Side-chain swaps in a minibinder against tail fiber assembly protein

The target is tail fiber assembly protein, with the sequence: MKWNGDMWVDDPDAQRAKLVADATQHKTDLLNLADYKISILQDAVTYNLATDEESSMLESWRKFRVLVNRINENDPQNIIWPESPE

The starting minibinder has the sequence: SEIVRLIEELLRILEEIAKRNKEYMPYYEMFTHQFNLLMRLLRKAKSEREKEEVYKVMRANRKYMRSVIRRALSQ

Modelled complex:
Amino acid sequence: MKWNGDMWVDDPDAQRAKLVADATQHKTDLLNLADYKISILQDAVTYNLATDEESSMLESWRKFRVLVNRINENDPQNIIWPESPE
Amino acid sequence: SEIVRLIEELLRILEEIAKRNKEYMPYYEMFTHQFNLLMRLLRKAKSEREKEEVYKVMRANRKYMRSVIRRALSQ
């Protein structure tokens, strides 16, 4: 809410800032999840313990992380969120 | 489509939340805008592969909408 000189009205800049902040947090949450999944799968690959399914999943999570990093959280209305591998 | 119906139900829930708490009205408007864009892309899609790419985005949006709704209901 802001004062427009006469009455209290919705504040579009504050509303936008909240949407940007929320999209930023969602992007951060997705990146943290991807980092966690990749770290586990990479260890399995590094020590030759990975199944074919785990190797394929590692590739999927790395692609997902690339796509999420490219998101412009400052334009939340037009974000195309990629689907996570899980 | 199943995902379309699920998103429509979430939008109805978010609309009711926004009526009771107008701080959520911008979220309702944003998700409605995104859903309308995705529906236009779905109608433009000429192949099953193109439709599946739109459905993937819809499923991702549904997950995000659910997280927003869950937070709103916990307040």

All structures here are generated by a model, and all effects on binding are predicted by scoring those structures, not measured.

The first variant, Lys56→Pro/Val57→Ile, is predicted to bind about as well as the starting design. Both positions lie in the binder's third helix, where proline keeps the contact that lysine makes with target Glu83, and isoleucine rests against target Ile80 as valine does. Elsewhere, binder His33 loses its hydrogen bond to target Asn78. Neither swap finds a new partner, and the starting design remains the running best.

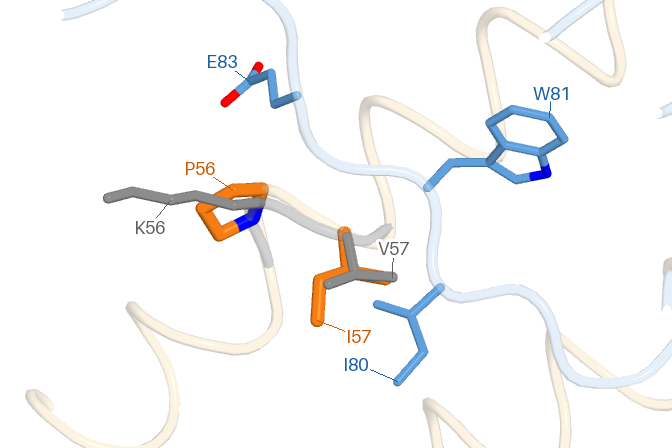
Lys56→Pro/Val57→Ile near target Ile80, Trp81 and Glu83, with old side chains in gray, new ones in orange and target residues in blue. Throughout, dashed lines are the polar contacts of just the one model drawn; the discussion ignores those that don't recur across predictions.

With Met30→His, predicted affinity is far lower. Met30, in the binder's second helix, lies against target Leu19, Pro76 and Gln77, whereas the histidine variant cannot be placed reliably on the target. A flexible, nonpolar side chain probably suits this largely hydrophobic patch better than a rigid, polar ring. Methionine stays.

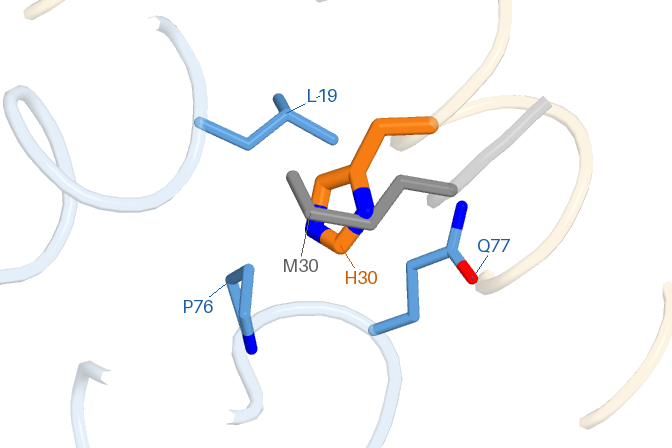
Met30→His beside target Leu19, Pro76 and Gln77.

Tyr64→Val is predicted to weaken binding greatly. From the binder's third helix, the tyrosine contacts target Asp22, His26 and Trp81 and forms hydrogen bonds to Asp22 and the Ala23 backbone. With valine, no dependable binding arrangement emerges. Valine has neither the aromatic ring nor the hydroxyl, so it presumably gives up packing and polar anchoring together. The swap is dropped.

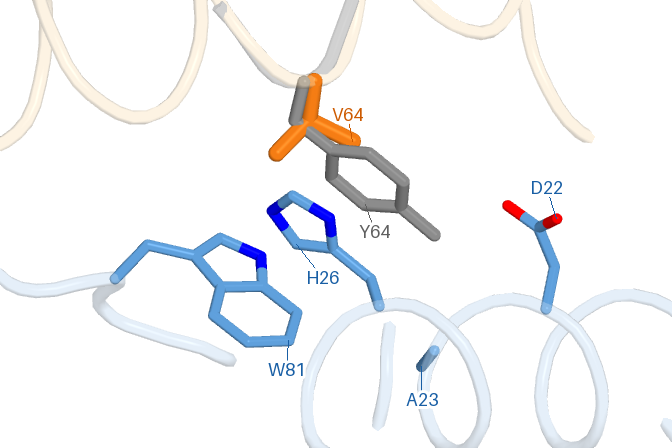
Tyr64→Val, overlaid on the earlier design's pose, with target Asp22, Ala23, His26 and Trp81.

The variant Tyr27→Val/Tyr64→Ser is far inferior by the score and is discarded. It removes the second-helix ring that covers target Leu19 and Asp22 along with the third-helix ring that reaches His26 and Trp81, and its placement is uncertain. Serine retains a hydroxyl but is probably too short to deliver it to the same partners. Because losing Tyr64 alone is already so costly, the separate effect of the swap at position 27 is unknown.

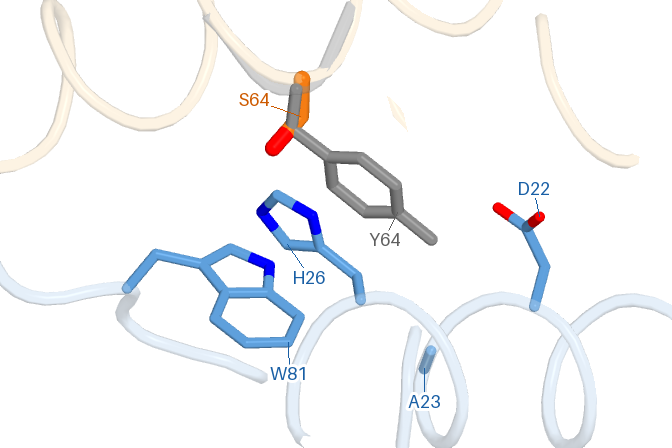
Tyr64→Ser, overlaid on the earlier design's pose, with target Asp22, Ala23, His26 and Trp81.

Glu29→Leu/Gln34→Leu, in the second helix, is predicted to bind worse. Position 29 has no lasting contact with the target in either form. Binder Gln34, however, hydrogen-bonds to the backbone of target Pro76 and lies against Gln77, and leucine does neither. Nearby, binder His33 releases target Gln77 and Asn78, and binder Met30 releases Pro76. These losses appear to outweigh gains elsewhere, including hydrogen bonds from binder Tyr27 to target Asp22 and the Lys18 backbone. Neither swap is kept.

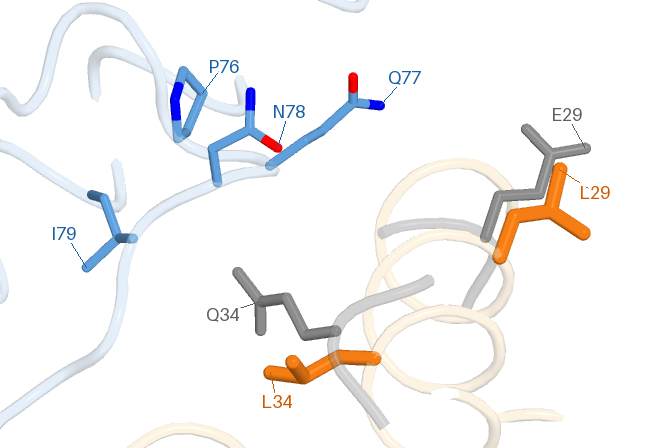
Glu29→Leu/Gln34→Leu with target Pro76, Gln77, Asn78 and Ile79.

Leu10→Ala/Arg49→Glu is predicted to bind better. These positions, in the first and third helices respectively, make no sustained contact with the target before or after. At the interface, binder Tyr27 gains a hydrogen bond to target Asp22, while binder Lys63 loses those to target Ser84 and the Glu86 backbone. The contacts do not clearly explain the gain, which may be indirect and cannot be assigned to either swap. This variant becomes the running best.

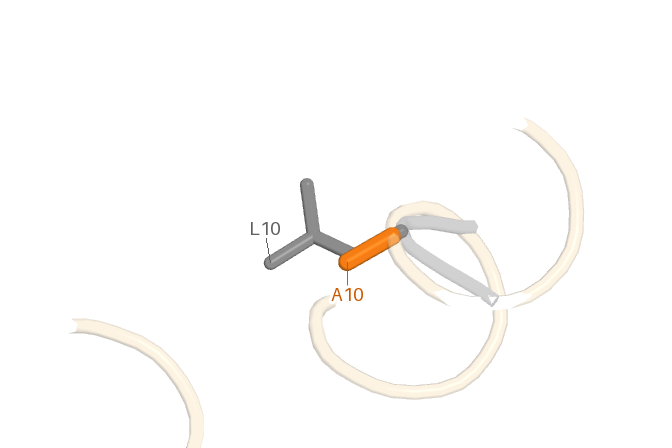
Leu10→Ala, with no target residue close enough to be drawn.

For Gln34→Arg/Leu37→Ser, predicted affinity is much lower than for the new running best. Before these second-helix swaps, glutamine bonds to the backbone of target Pro76 and leucine grazes Gln77 and Asn78. Afterward, the binder has no well-defined position. Arginine may be too long to reproduce the glutamine's bond, and serine removes nonpolar surface while favoring a helix less than leucine does. Either could be responsible, and both are dropped.

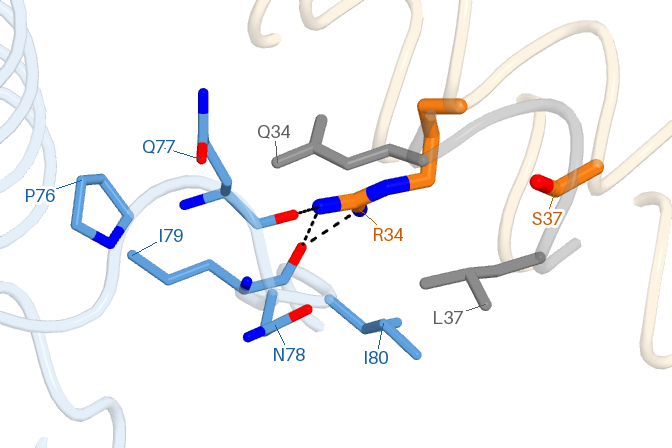
Gln34→Arg/Leu37→Ser beside the target segment from Pro76 to Ile80.

Pro26→Asp is predicted to bind far worse and is not retained. The proline, early in the binder's second helix, sits against target Gln15 and Leu19, while the aspartate variant yields no trustworthy complex. A likely reason is that a carboxylate, which prefers to stay hydrated, is a poor neighbor for the hydrophobic side chain of Leu19.

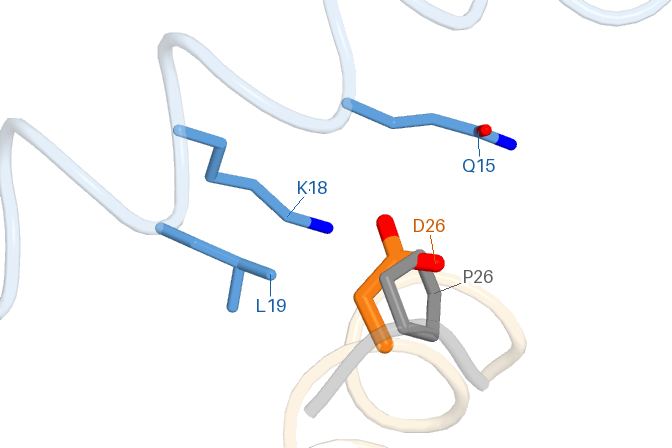
Pro26→Asp near target Gln15, Lys18 and Leu19.

The third-helix pair Ala60→Glu/Arg71→Glu leaves predicted affinity essentially unchanged. Where alanine contacts target Trp81 and Glu83, Glu60 contacts Pro82 and Glu83 and bonds to the Ser84 backbone. Binder Leu38 also replaces Val57 as the partner of target Ile80, and binder Asn61 bonds to the Trp81 backbone. Against this, the salt bridges from binder Arg71 to target Asp22 and from binder Arg59 to target Glu83 disappear, and binder Glu53 approaches the similarly charged Glu83. Gains and losses seem to cancel, and the running best stands.

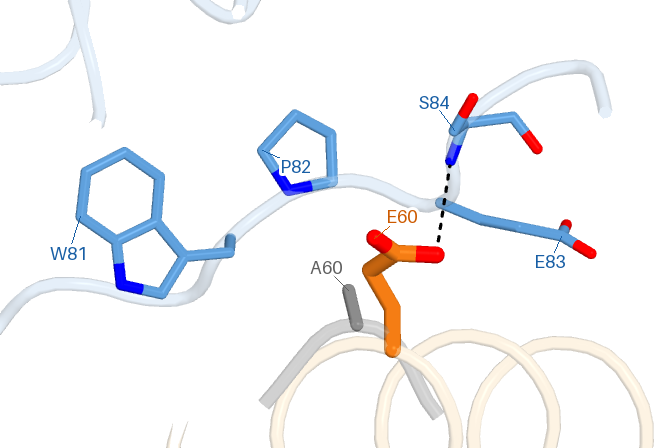
Ala60→Glu with target Trp81, Pro82, Glu83 and Ser84.

Asn61→Thr/Met65→Leu, also in the third helix, is predicted to strengthen binding. Neither original residue engages the target consistently. Threonine now brushes target Trp81, while leucine stays out of contact. A small addition of nonpolar surface beside the tryptophan may help, as may altered packing within the binder, but so faint a contact explains little and the swaps are not separated. Both pass into the running best.

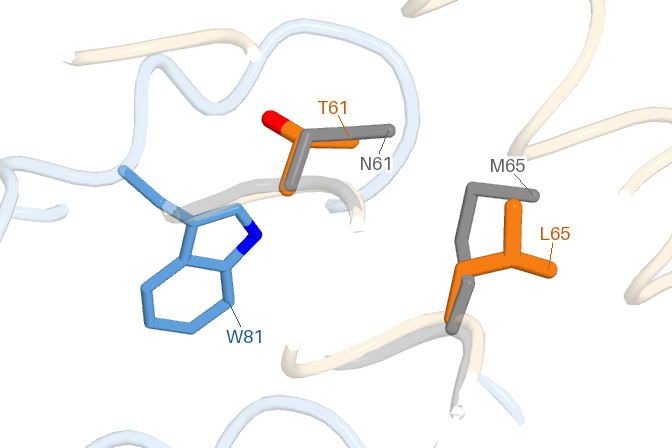
Asn61→Thr/Met65→Leu near target Trp81.

By the score, Met30→Tyr/His33→Thr is far inferior. Tyrosine keeps the methionine's partners, target Leu19, Pro76 and Gln77, and adds a hydrogen bond to the Pro76 backbone. Binder Gln34, however, shifts its own bond from that backbone to that of Gln77, and binder Pro26 parts from Leu19. Threonine loses the histidine's contact with target Gln77 and its bond to Asn78. The bulkier ring may displace its neighbors while the shorter threonine falls out of reach. The variant is set aside.

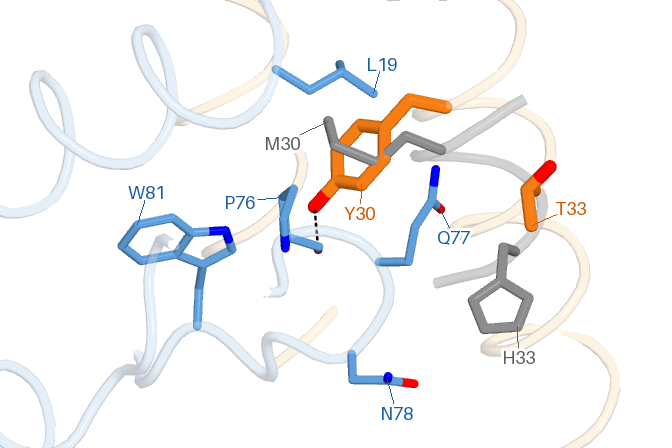
Met30→Tyr/His33→Thr with target Leu19, Pro76, Gln77, Asn78 and Trp81.

Thr61→Ile lowers predicted affinity. Isoleucine makes fuller contact with target Trp81 than threonine does, but the adjacent binder Ala60 loses touch with target Glu83. The larger side chain may prop this part of the helix away from the target loop, so that more local packing gives a poorer overall fit. Threonine remains.

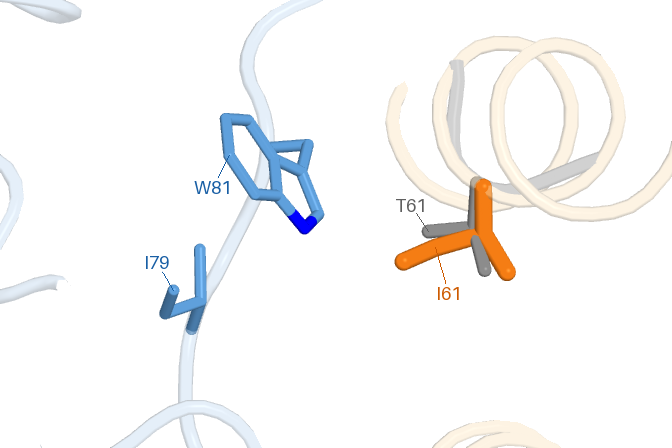
Thr61→Ile beside target Ile79 and Trp81.

Lys56→Arg/Arg71→Ser is predicted to weaken binding and is not carried forward. Arginine at position 56 meets target Glu83 much as lysine does. Serine at 71 gives up the salt bridge to target Asp22, and binder Tyr64 also loses its hydrogen bond to that aspartate. The looser hold on Asp22 is the likelier cause, although it is not isolated. The earlier neutral variant lacking Arg71 has new contacts elsewhere that may compensate.

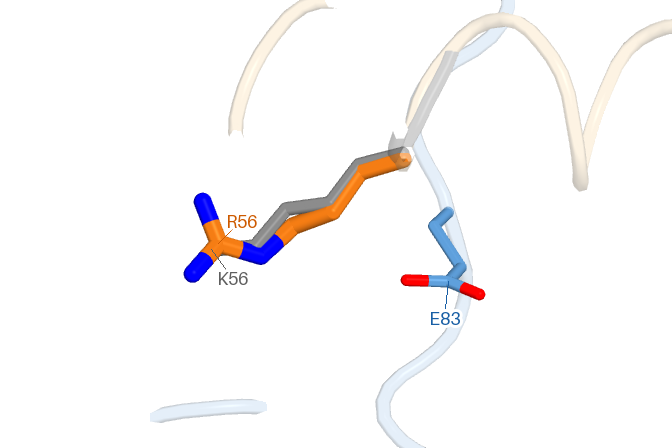
Lys56→Arg next to target Glu83.

With Met30→Ile/Ala60→Pro, the design is predicted to bind much worse. In the running best, methionine contacts target Leu19, Pro76 and Gln77, and alanine contacts Trp81 and Glu83. The variant cannot be positioned with any certainty. Branched isoleucine may not follow the methionine's path, and proline in the middle of the third helix could bend it by breaking backbone hydrogen bonding. Their shares of the loss are unknown, and neither is kept.

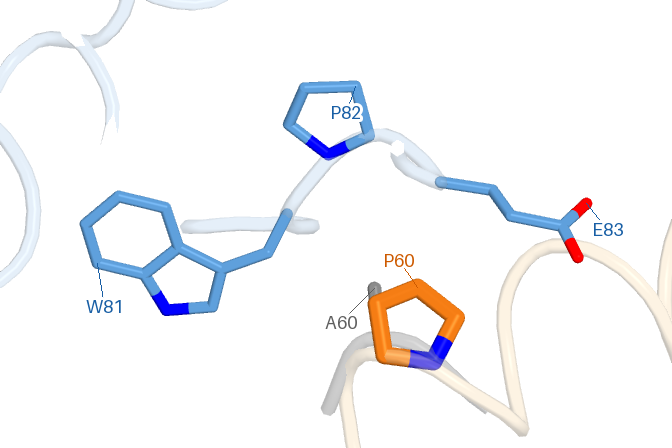
Ala60→Pro with target Trp81, Pro82 and Glu83.

Predicted affinity is far lower for Glu23→Tyr/Leu37→Val, in the second helix. Tyrosine turns a marginal contact with target Lys18 into a fuller one, while valine loses the leucine's light contact with target Asn78 and Ile80. Binder Lys63 regains its bond to target Ser84. These modest changes do not account for so large a drop, though both variants that shorten Leu37 fare badly. The running best is unchanged.

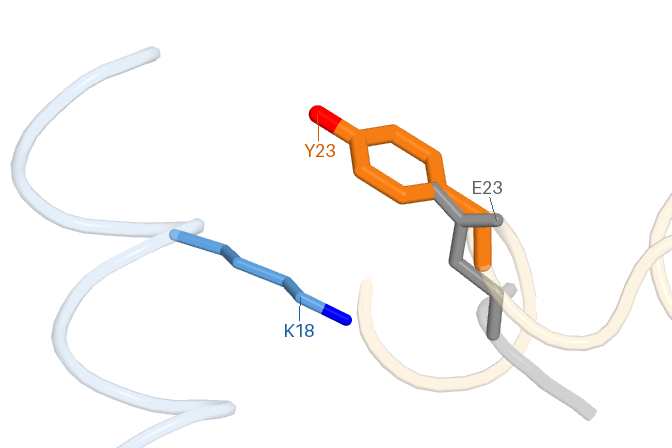
Glu23→Tyr beside target Lys18.

Val57→Asn is superior by the score. Asparagine preserves this third-helix position's contact with target Ile80 and adds a hydrogen bond to the Trp81 backbone, which a valine side chain cannot form. Elsewhere, binder His33 bonds to the backbone of target Gln77, binder Leu37 settles against target Asn78, and binder Tyr64 bonds to the backbone of target Asp22. Loops often leave backbone groups available for pairing, and satisfying one here plausibly helps seat both helices. The swap joins the running best.

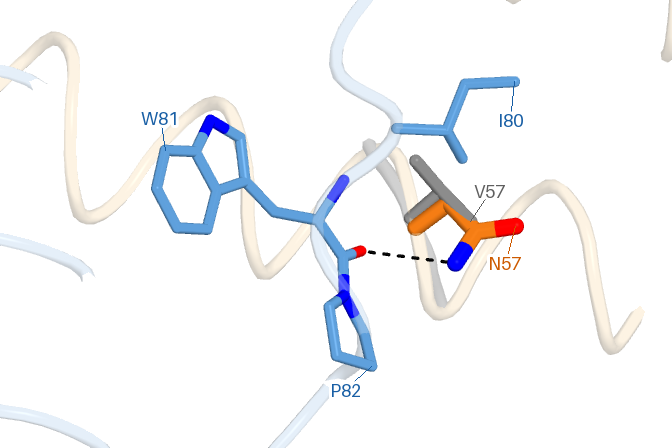
Val57→Asn with target Ile80, Trp81 and Pro82.

Pro26→Gly/Leu38→Tyr makes no appreciable difference to predicted binding. In the second helix, glycine keeps only a trace of the proline's contact with target Gln15 and Leu19, whereas tyrosine engages target Ile80 more fully than leucine. Binder Tyr64 trades its bond to the backbone of target Asp22 for packing against that residue. One swap may offset the other, and the result suggests that the earlier aspartate at 26 costs more through its charge than through the loss of proline. Neither swap is adopted.

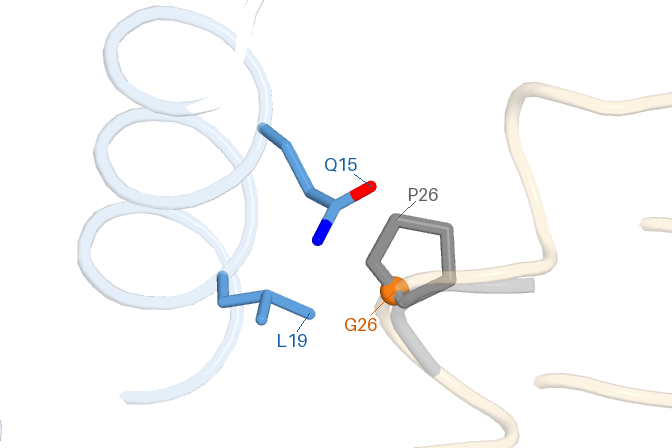
Pro26→Gly near target Gln15 and Leu19.

Gln34→Asp/Tyr64→Arg is predicted to weaken binding severely. The modelled binder moves to a different pose, in which Asp34 bonds to target Tyr36 and forms a salt bridge with target Lys37, while Arg64 lies against target Leu33 and Tyr36 and bonds to the Asn32 backbone. These contacts apparently do not make up for those of the glutamine at target Pro76 and Gln77 and of the tyrosine at Asp22, Ala23, His26 and Trp81. The variant is discarded.

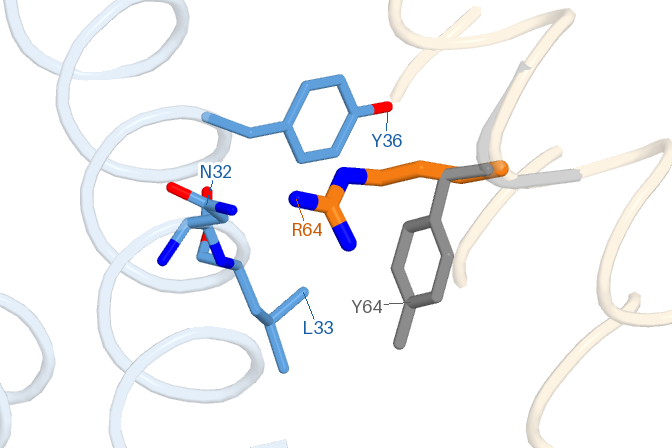
Tyr64→Arg, with the earlier binder overlaid on the variant's pose, near target Asn32, Leu33 and Tyr36.

The best design overall carries Leu10→Ala/Arg49→Glu/Val57→Asn/Asn61→Thr/Met65→Leu. It is predicted to bind far better than the starting design, and its interface is modelled with confidence.

Its sequence is: SEIVRLIEEALRILEEIAKRNKEYMPYYEMFTHQFNLLMRLLRKAKSEEEKEEVYKNMRATRKYLRSVIRRALSQ

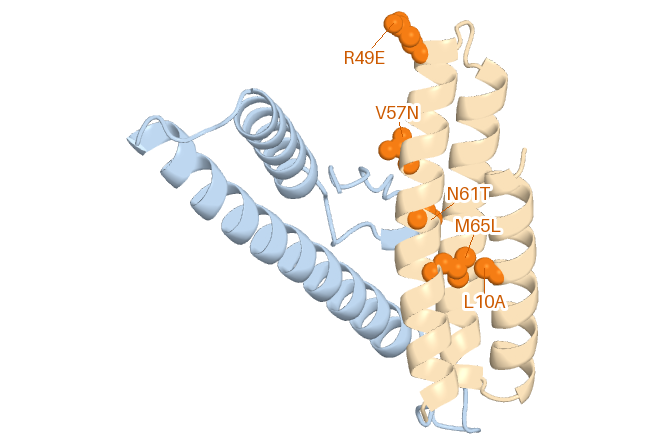
The final complex, with the target in pale blue, the binder in pale orange and the side chains that differ from the start as orange spheres.

The predictions favor a binder whose second and third helices span the target helix from Gln15 to His26 and the segment from Pro76 to Glu83. Single swaps support a flexible, nonpolar methionine at binder position 30, between target Leu19 and Pro76, and a tyrosine at 64 that combines packing against His26 and Trp81 with hydrogen bonding to Asp22. They also favor asparagine at 57, to pair with the target Trp81 backbone, threonine over the bulkier isoleucine at 61, and proline over aspartate at 26.

Paired swaps suggest, less firmly, keeping binder His33, Gln34 and Leu37 along target Pro76 to Asn78, and binder Tyr27 and Arg71 at target Asp22. Binder Lys22 and Arg59 supply further modelled salt bridges to target Asp10 and Glu83, though neither is varied. Positions with little or no target contact can also raise predicted affinity. The predictions disfavor histidine at 30 or negative charge at 26 beside target Leu19, replacement of the binder's Tyr64, added bulk that costs neighboring contacts and, tentatively, proline in the middle of the third helix.